# Swapping side chains on a minibinder for a Burkholderiales lipoprotein

The target was a lipoprotein from the bacterial order Burkholderiales. Its binding site spanned several strands and their neighboring loops, combining aromatic side chains, a proline-rich stretch and acidic patches.

Target sequence: MSKYYRGARIALAAAALATLAACANMAQIPPGTPYADVQAQFGRPNFECPQANGGRRVIWTQQPMGQYAWGTNVGADGRVGPVVPLLTDAHFKVLSEGEWGPDRVRCEFGPPAKIEEAGLGEKREVVWSYRYKENGVWNSLMYVYMSRDGNRLTHFHPGPDPMYDDDRLMWH

Starting binder sequence: PSEMAIAFENLFRKMYRVYLSGKGDPDALQAVFEEGKASGLDKDDDFVNYFDYWLSKILERMAQ

Folding the sequences together gives this model.
């Protein structure tokens, strides 16, 4: 029993350190790097969307449980653009401009942590939640609301993430 | 961390405890809103939207 417990704790600690190192290394990828090299170093992205010019958008997301996602555009020449964090206050503000549907949101930010319904009666909407660090410090969700039929963004706002509520994390 | 962000977090915890109770408490919810108003959060669209979200969850749970 204790032998396996010590081994499991060491493996979990090593996995956590590897995750932090991978995040730091993604910030250092120069634009123009061949996508094959990025993929060899960081693995396959877990989400992709086609783009009109023969390129595609690729995303490495930690949703639903993590707080980060990284994305880049891969040109038709097979080279990446800037590799950037996707789940930031500044980036979410793009949702305030133009028209957004679920496919466009998913291509921009990756799959959300949760899709649910909220609101009373005729005001019920579909809600997509993205787990992230608000202002770089607060454990928050970004709540992205779609119309009742799920086809049109109506509004969005952040708020504290219940997963990190201290009252749920009782001792023992 | 600003005083506004700390106030927001504290009010969330009060609302979330009402949600977890499963019993909606109109006096507790009113107190949360009045404390938010005293802190200036009633003029913050993010707080108002977040309050409305959790209010809907609390009422939904009561109706079960």
């Amino acid at each position: 029993m204790s032998k396996y417990y010590r081994g499991a704790r060491i493996a979990l600690a090593a996995a956590a350190l590897a995750t932090l190192a991978a995040c730091a290394n993604m910030a250092q990828i120069p634009p123009g790097t061949p996508y094959a090299d990025v993929q060899a170093q960081f693995g396959r992205p877990n989400f992709e969307c086609p783009q009109a010019n023969g390129g595609r958008r690729v995303i490495w997301t930690q949703q639903p449980m993590g707080q980060y996602a990284w994305g880049t555009n891969v040109g038709a020449d097979g080279r990446v653009g800037p590799v950037v964090p996707l789940l930031t206050d500044a980036h979410f503000k793009v949702l305030s401009e133009g028209e957004w549907g679920p496919d466009r949101v998913r291509c921009e930010f990756g799959p959300p942590a949760k899709i649910e319904e909220a609101g009373l009666g005729e005001k019920r909407e579909v809600v997509w939640s993205y787990r992230y660090k608000e202002n770089g410090v607060w454990n928050s969700l970004m709540y992205v609301y779609m119309s009742r039929d799920g086809n049109r963004l109506t509004h969005f706002h952040p708020g504290p993430d219940p997963m990190y509520d201290d009252d749920r994390l009782m001792w023992h | 961390p600003s005083e506004m962000a700390i106030a927001f977090e504290n009010l969330f915890r009060k609302m979330y405890r009402v949600y977890l109770s499963g019993k909606g408490d109109p006096d507790a919810l009113q107190a949360v809103f009045e404390e938010g108003k005293a802190s200036g959060l009633d003029k913050d669209d993010d707080f108002v939207n977040y309050f409305d979200y959790w209010l809907s969850k609390i009422l939904e749970r009561m109706a079960q």

The 64-residue minibinder met this site with its first and third helices. Helix 1 ran from the target's W138 past P160 and P162 to the acidic loop around D165. Helix 3 lay across target residues Y143 and H157 to P160, reaching E116 and L120.

All structures and binding outcomes here were computed, and none was tested by experiment. Each design made one swap in the baseline, meaning the best design up to that point.

## Y to L at position 16

Changing Y to L at position 16 was predicted to impair binding severely. In helix 1, the tyrosine had rested against the target's P162, D165 and R168. With leucine, the binder could not be placed reliably. A shorter, branched side chain may be a poor substitute for a flat ring beside proline.

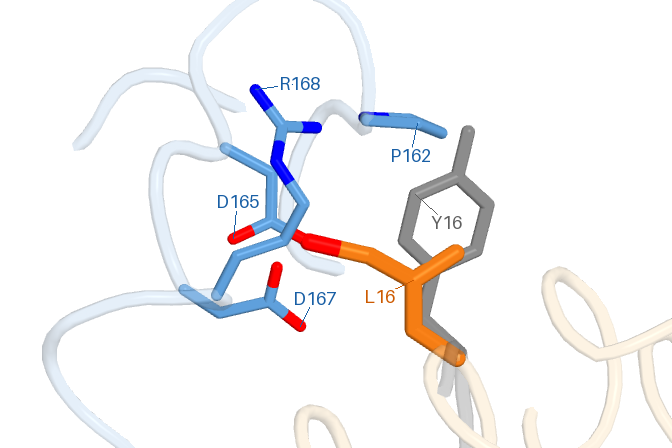
Y to L at binder position 16, with the old side chain in gray, the new one in orange, and target residues P162, D165, D167 and R168 in blue. The close-ups each come from a single predicted structure, whose polar contacts are dashed; only those that persist from model to model count as bonds in the text.

## D to S at position 46

Predicted affinity decreased sharply with D to S at position 46. The helix 3 aspartate had leaned on the target's P158, and the serine design had no convincing bound arrangement. That modest contact hardly explains so large a loss.

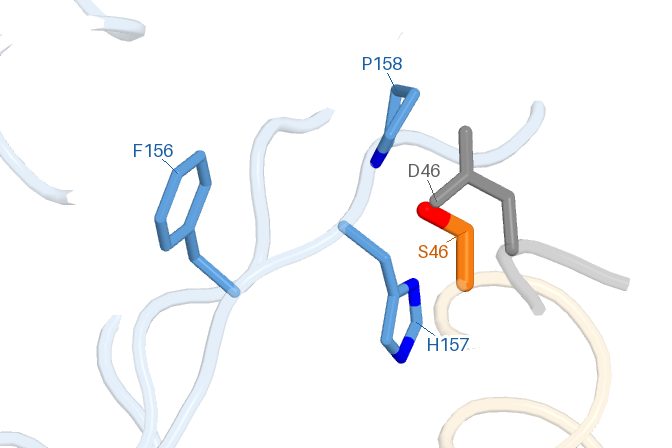
D to S at binder position 46, beside target residues F156, H157 and P158.

## F to Q at position 12

Swapping F to Q at position 12 was predicted to boost binding greatly. Phenylalanine in helix 1 had touched the target's P160 and P162, whereas glutamine kept only P160. Nearby, the binder's Y16 gained packing against P160 and a hydrogen bond to target D165, and its R17 formed a salt bridge with D165. Binder residues A5, F8 and S56 lost some packing.

The slimmer, polar side chain may have let the helix settle more favorably against the acidic loop. This design became the baseline.

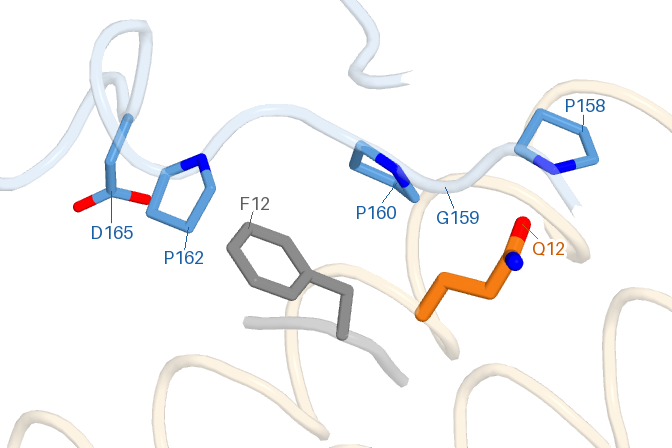
F to Q at binder position 12, with target residues including P160, P162 and D165.

## Y to L at position 16, with Q12

On the new baseline, the predicted effect of Y to L at position 16 was again strongly negative. Tyrosine had covered the target's P160 and P162 and hydrogen-bonded to D165, while leucine left the binder's placement uncertain. Ring and hydroxyl went together, so this design could not separate their roles.

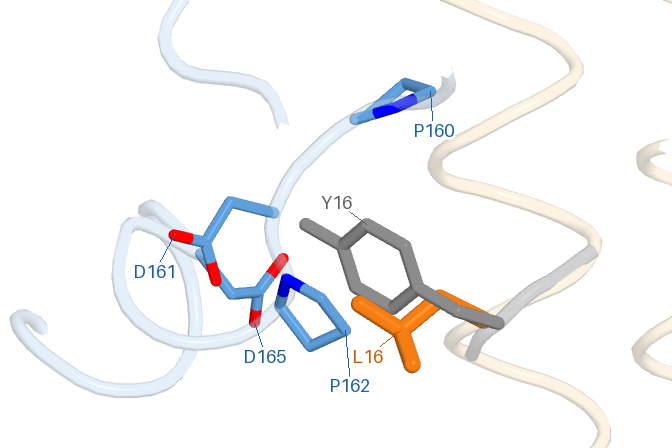
Y to L at binder position 16, overlaid on the baseline pose near target P160, D161, P162 and D165.

## W to I at position 54

Replacing W with I at position 54 was predicted to diminish binding substantially. The helix 3 tryptophan had lain against the target's P162, and no dependable complex emerged without it. Isoleucine is also hydrophobic, but probably lacked the reach and broad face to cover that proline.

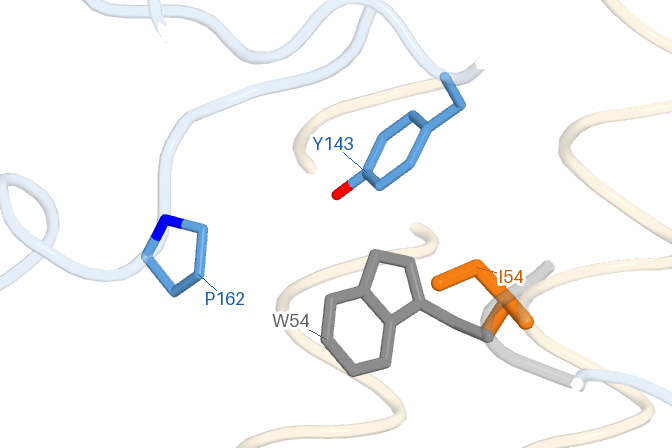
W to I at binder position 54, near target Y143 and P162.

## Y to L at position 50

With Y to L at position 50, predicted affinity decreased steeply. This helix 3 tyrosine had nestled among the target's Y143, H157, G159 and P160, hydrogen-bonding to the P160 backbone. The leucine design had no well-defined binding mode, suggesting that this baseline depended on the ring's packing, the hydrogen bond or both.

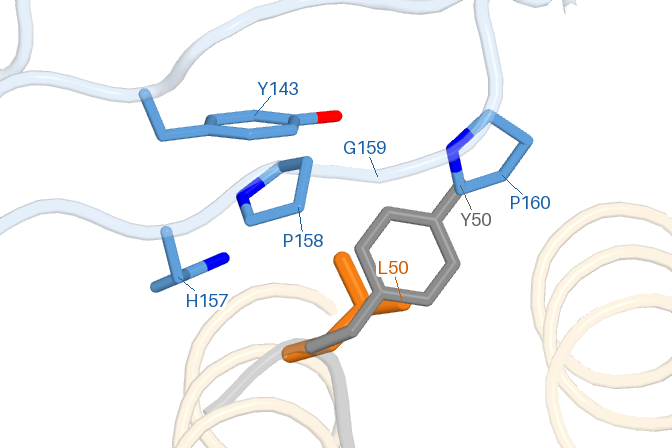
Y to L at binder position 50, among target Y143 and H157 to P160.

## A to M at position 5

A to M at position 5 had a large negative predicted effect. Alanine, early in helix 1, had only grazed the target's W138, and the methionine design could not be positioned with confidence. The longer side chain may have crowded this edge, though the contacts do not establish a cause.

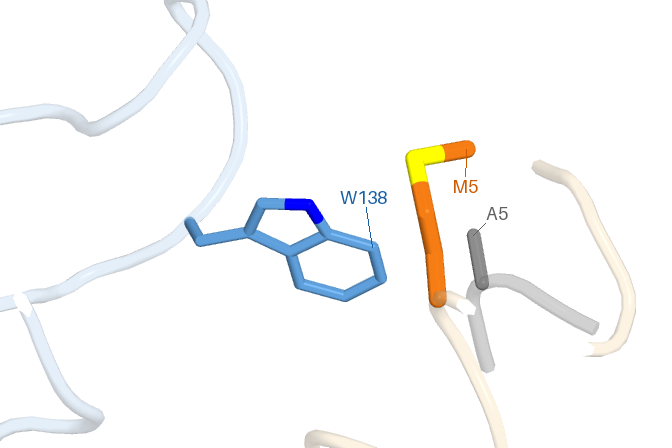
A to M at binder position 5, overlaid on the baseline pose beside target W138.

## F to R at position 8

Changing F to R at position 8 was predicted to improve binding. The helix 1 phenylalanine had no lasting target contact in the baseline, and arginine merely brushed the target's E134. Elsewhere, the binder's R13 regained a salt bridge to target D165, and its D46 no longer sat close to the like-charged E134. Binder S56 lost a hydrogen bond to the target's G119 backbone.

The benefit may therefore have been indirect. This design, carrying Q12 and R8, became the baseline.

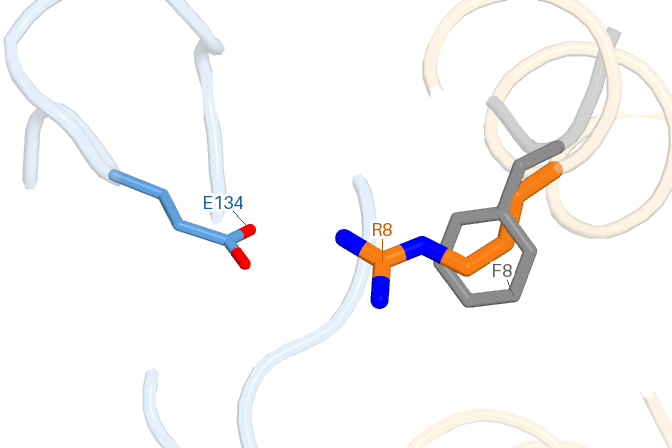
F to R at binder position 8, beside target E134.

## Y to L at position 50, with Q12 and R8

This time, Y to L at position 50 left predicted affinity about the same. Leucine retained packing against the target's Y143, H157 and G159, but lost P160 and its backbone hydrogen bond. The bridge from binder R13 to target D165 also disappeared.

Only position 8 distinguished this design from the earlier L50 version, so tolerance for the swap evidently depended on the rest of the binder. The baseline kept tyrosine.

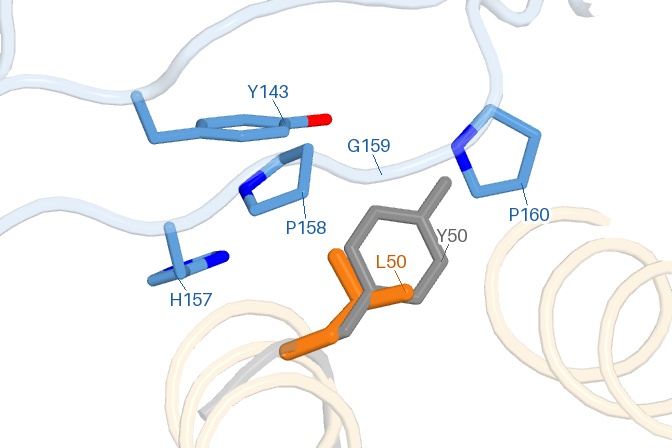
Y to L at binder position 50, with target Y143, H157, P158, G159 and P160.

## R to L at position 13

R to L at position 13 was predicted to impair binding heavily. From helix 1, arginine had contacted the target's P160 and formed salt bridges with D165 and D166. Leucine gave no trustworthy complex, plausibly because it put a nonpolar group where a long, positive side chain had complemented the acidic loop.

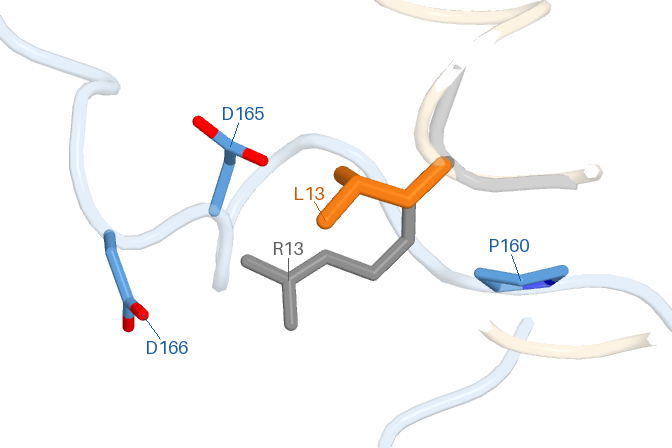
R to L at binder position 13, overlaid on the baseline pose near target P160, D165 and D166.

## Y to F at position 16

The predicted effect of Y to F at position 16 was neutral. Phenylalanine still lay against the target's P160, P162 and D165, while giving up the hydrogen bond to D165 and a contact with W171. This suggests that the ring mattered more than the hydroxyl, although leucine had been tried only on earlier baselines. Tyrosine stayed.

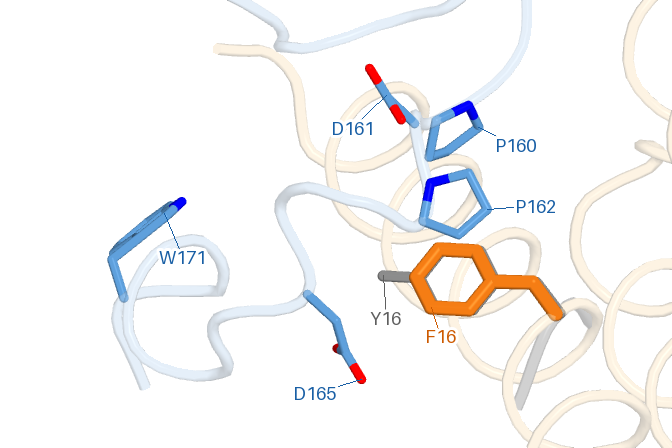
Y to F at binder position 16, with target residues including P160, P162, D165 and W171.

## N to Q at position 49

Predicted affinity hardly moved with N to Q at position 49, and the swap was not kept. Both amides reached from helix 3 to the target's H157, so the extra length apparently fit without adding anything useful.

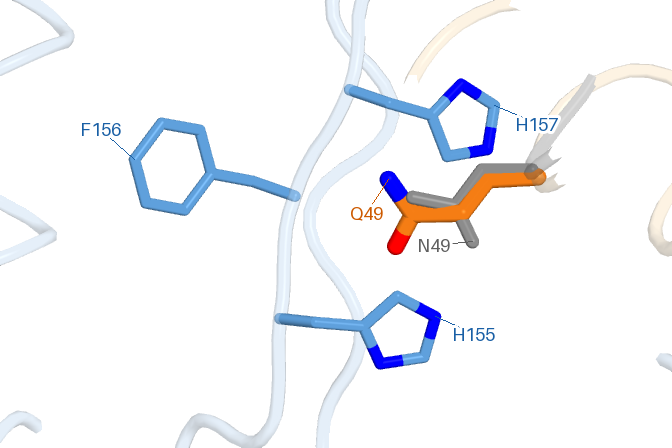
N to Q at binder position 49, beside target H155, F156 and H157.

## R to N at position 17

R to N at position 17 was predicted to leave binding essentially unchanged. Arginine's salt bridge to the target's D165 gave way to glancing contacts with D165 and R168. The binder's R13, one turn back along helix 1, may have supplied enough positive charge for this loop. The baseline retained R17.

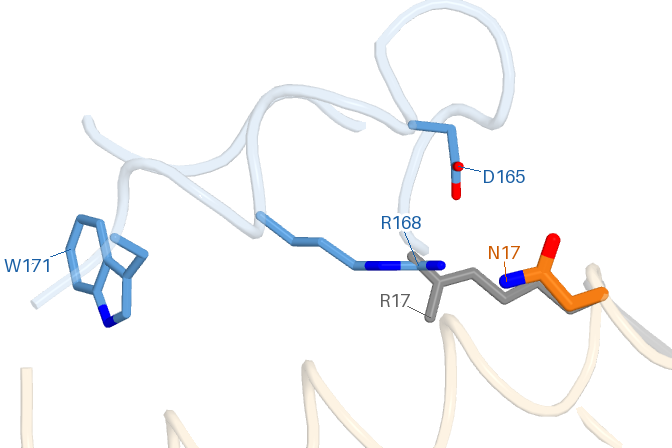
R to N at binder position 17, near target D165, R168 and W171.

## L to R at position 59

Swapping L to R at position 59 had no appreciable predicted effect and was not carried forward. Either side chain, late in helix 3, only skimmed the target's L120, which probably explains why such different chemistry was tolerated.

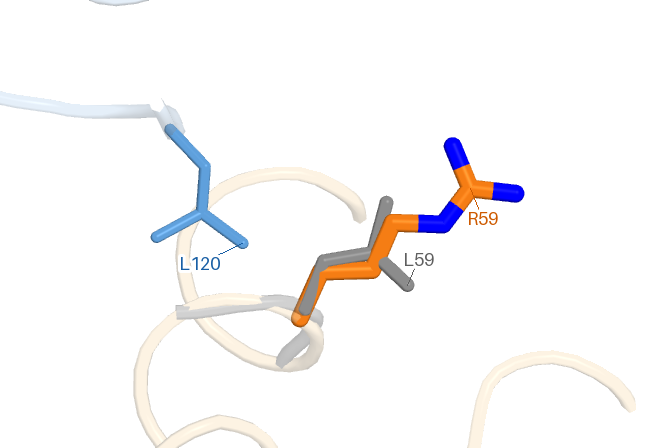
L to R at binder position 59, beside target L120.

## N to D at position 49

With N to D at position 49, predicted affinity held steady. Aspartate rested against the target's H157 just as asparagine and glutamine had, suggesting that this contact did not require a neutral amide. N49 remained in the baseline.

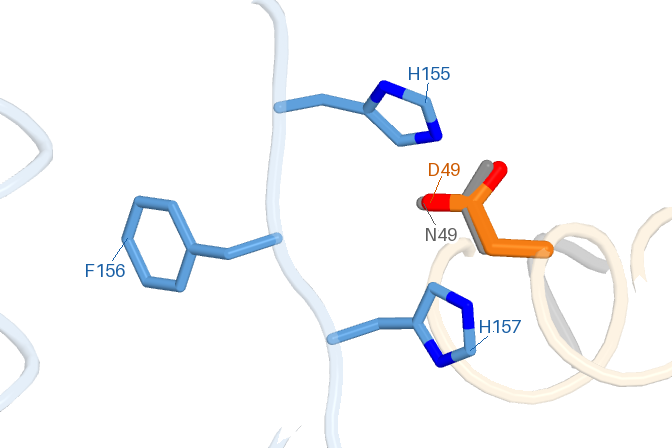
N to D at binder position 49, with target H155, F156 and H157.

## R to N at position 8

R to N at position 8 made little difference to predicted binding. Asparagine lost the faint contact with the target's E134, while the binder's K57 picked up packing against target A118. The earlier gain at this position thus probably owed more to replacing phenylalanine with something polar than to adding a charge. R8 was retained.

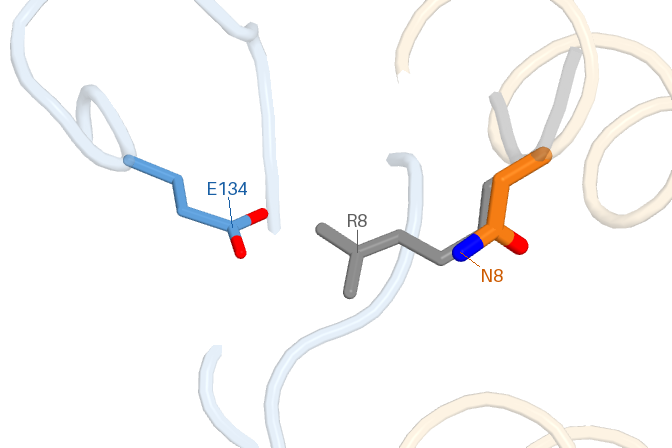
R to N at binder position 8, near target E134.

## Y to K at position 53

Y to K at position 53 was predicted to diminish binding drastically. The helix 3 tyrosine had pressed against the target's Y143 and E116 and hydrogen-bonded to the latter. Lysine could in principle pair with that glutamate, yet no reliable complex resulted, and the swap was dropped. Charge apparently could not replace the ring's fit.

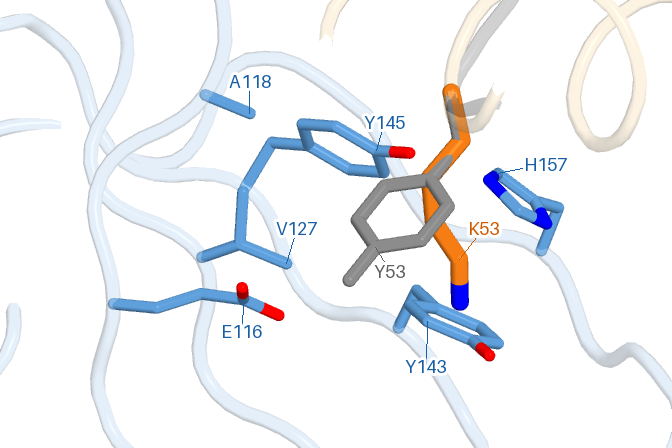
Y to K at binder position 53, overlaid on the baseline pose among target residues including E116, A118 and Y143.

## The final design

The best design overall combined F to Q at position 12 with F to R at position 8. It had a confidently modelled interface and was predicted to bind far better than the starting binder.

Final binder sequence: PSEMAIARENLQRKMYRVYLSGKGDPDALQAVFEEGKASGLDKDDDFVNYFDYWLSKILERMAQ

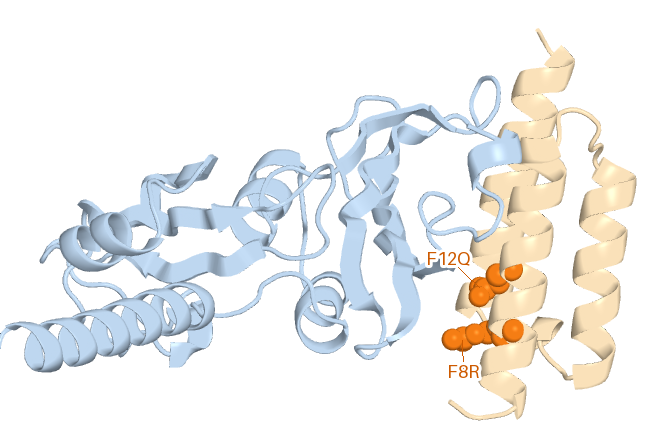
The whole final complex, with the target in pale blue, the binder in pale orange and the changed side chains, Q12 and R8, as orange spheres.

## What this target wants from a binder

The predictions favored aromatic rings against the target's prolines and strand surface: Y or F at binder position 16 over P160 and P162, W54 against P162, and Y53 beside E116 and Y143. Tyrosine was the safer choice at position 50, where leucine was tolerated on only one of two baselines.

Among the binder's polar residues, they favored R13 facing the target's D165 and D166, D46 beside P158, glutamine at position 12, and arginine or asparagine at position 8. Positions 17, 49 and 59 accepted the alternatives tried.

The choices predicted to be worth avoiding were phenylalanine at binder positions 8 and 12, methionine at 5, leucine at 13 and 16, serine at 46, lysine at 53 and isoleucine at 54. Overall, the modelled interface favored well-placed rings with a positive charge beside the acidic loop, and hydrophobic bulk alone was no substitute.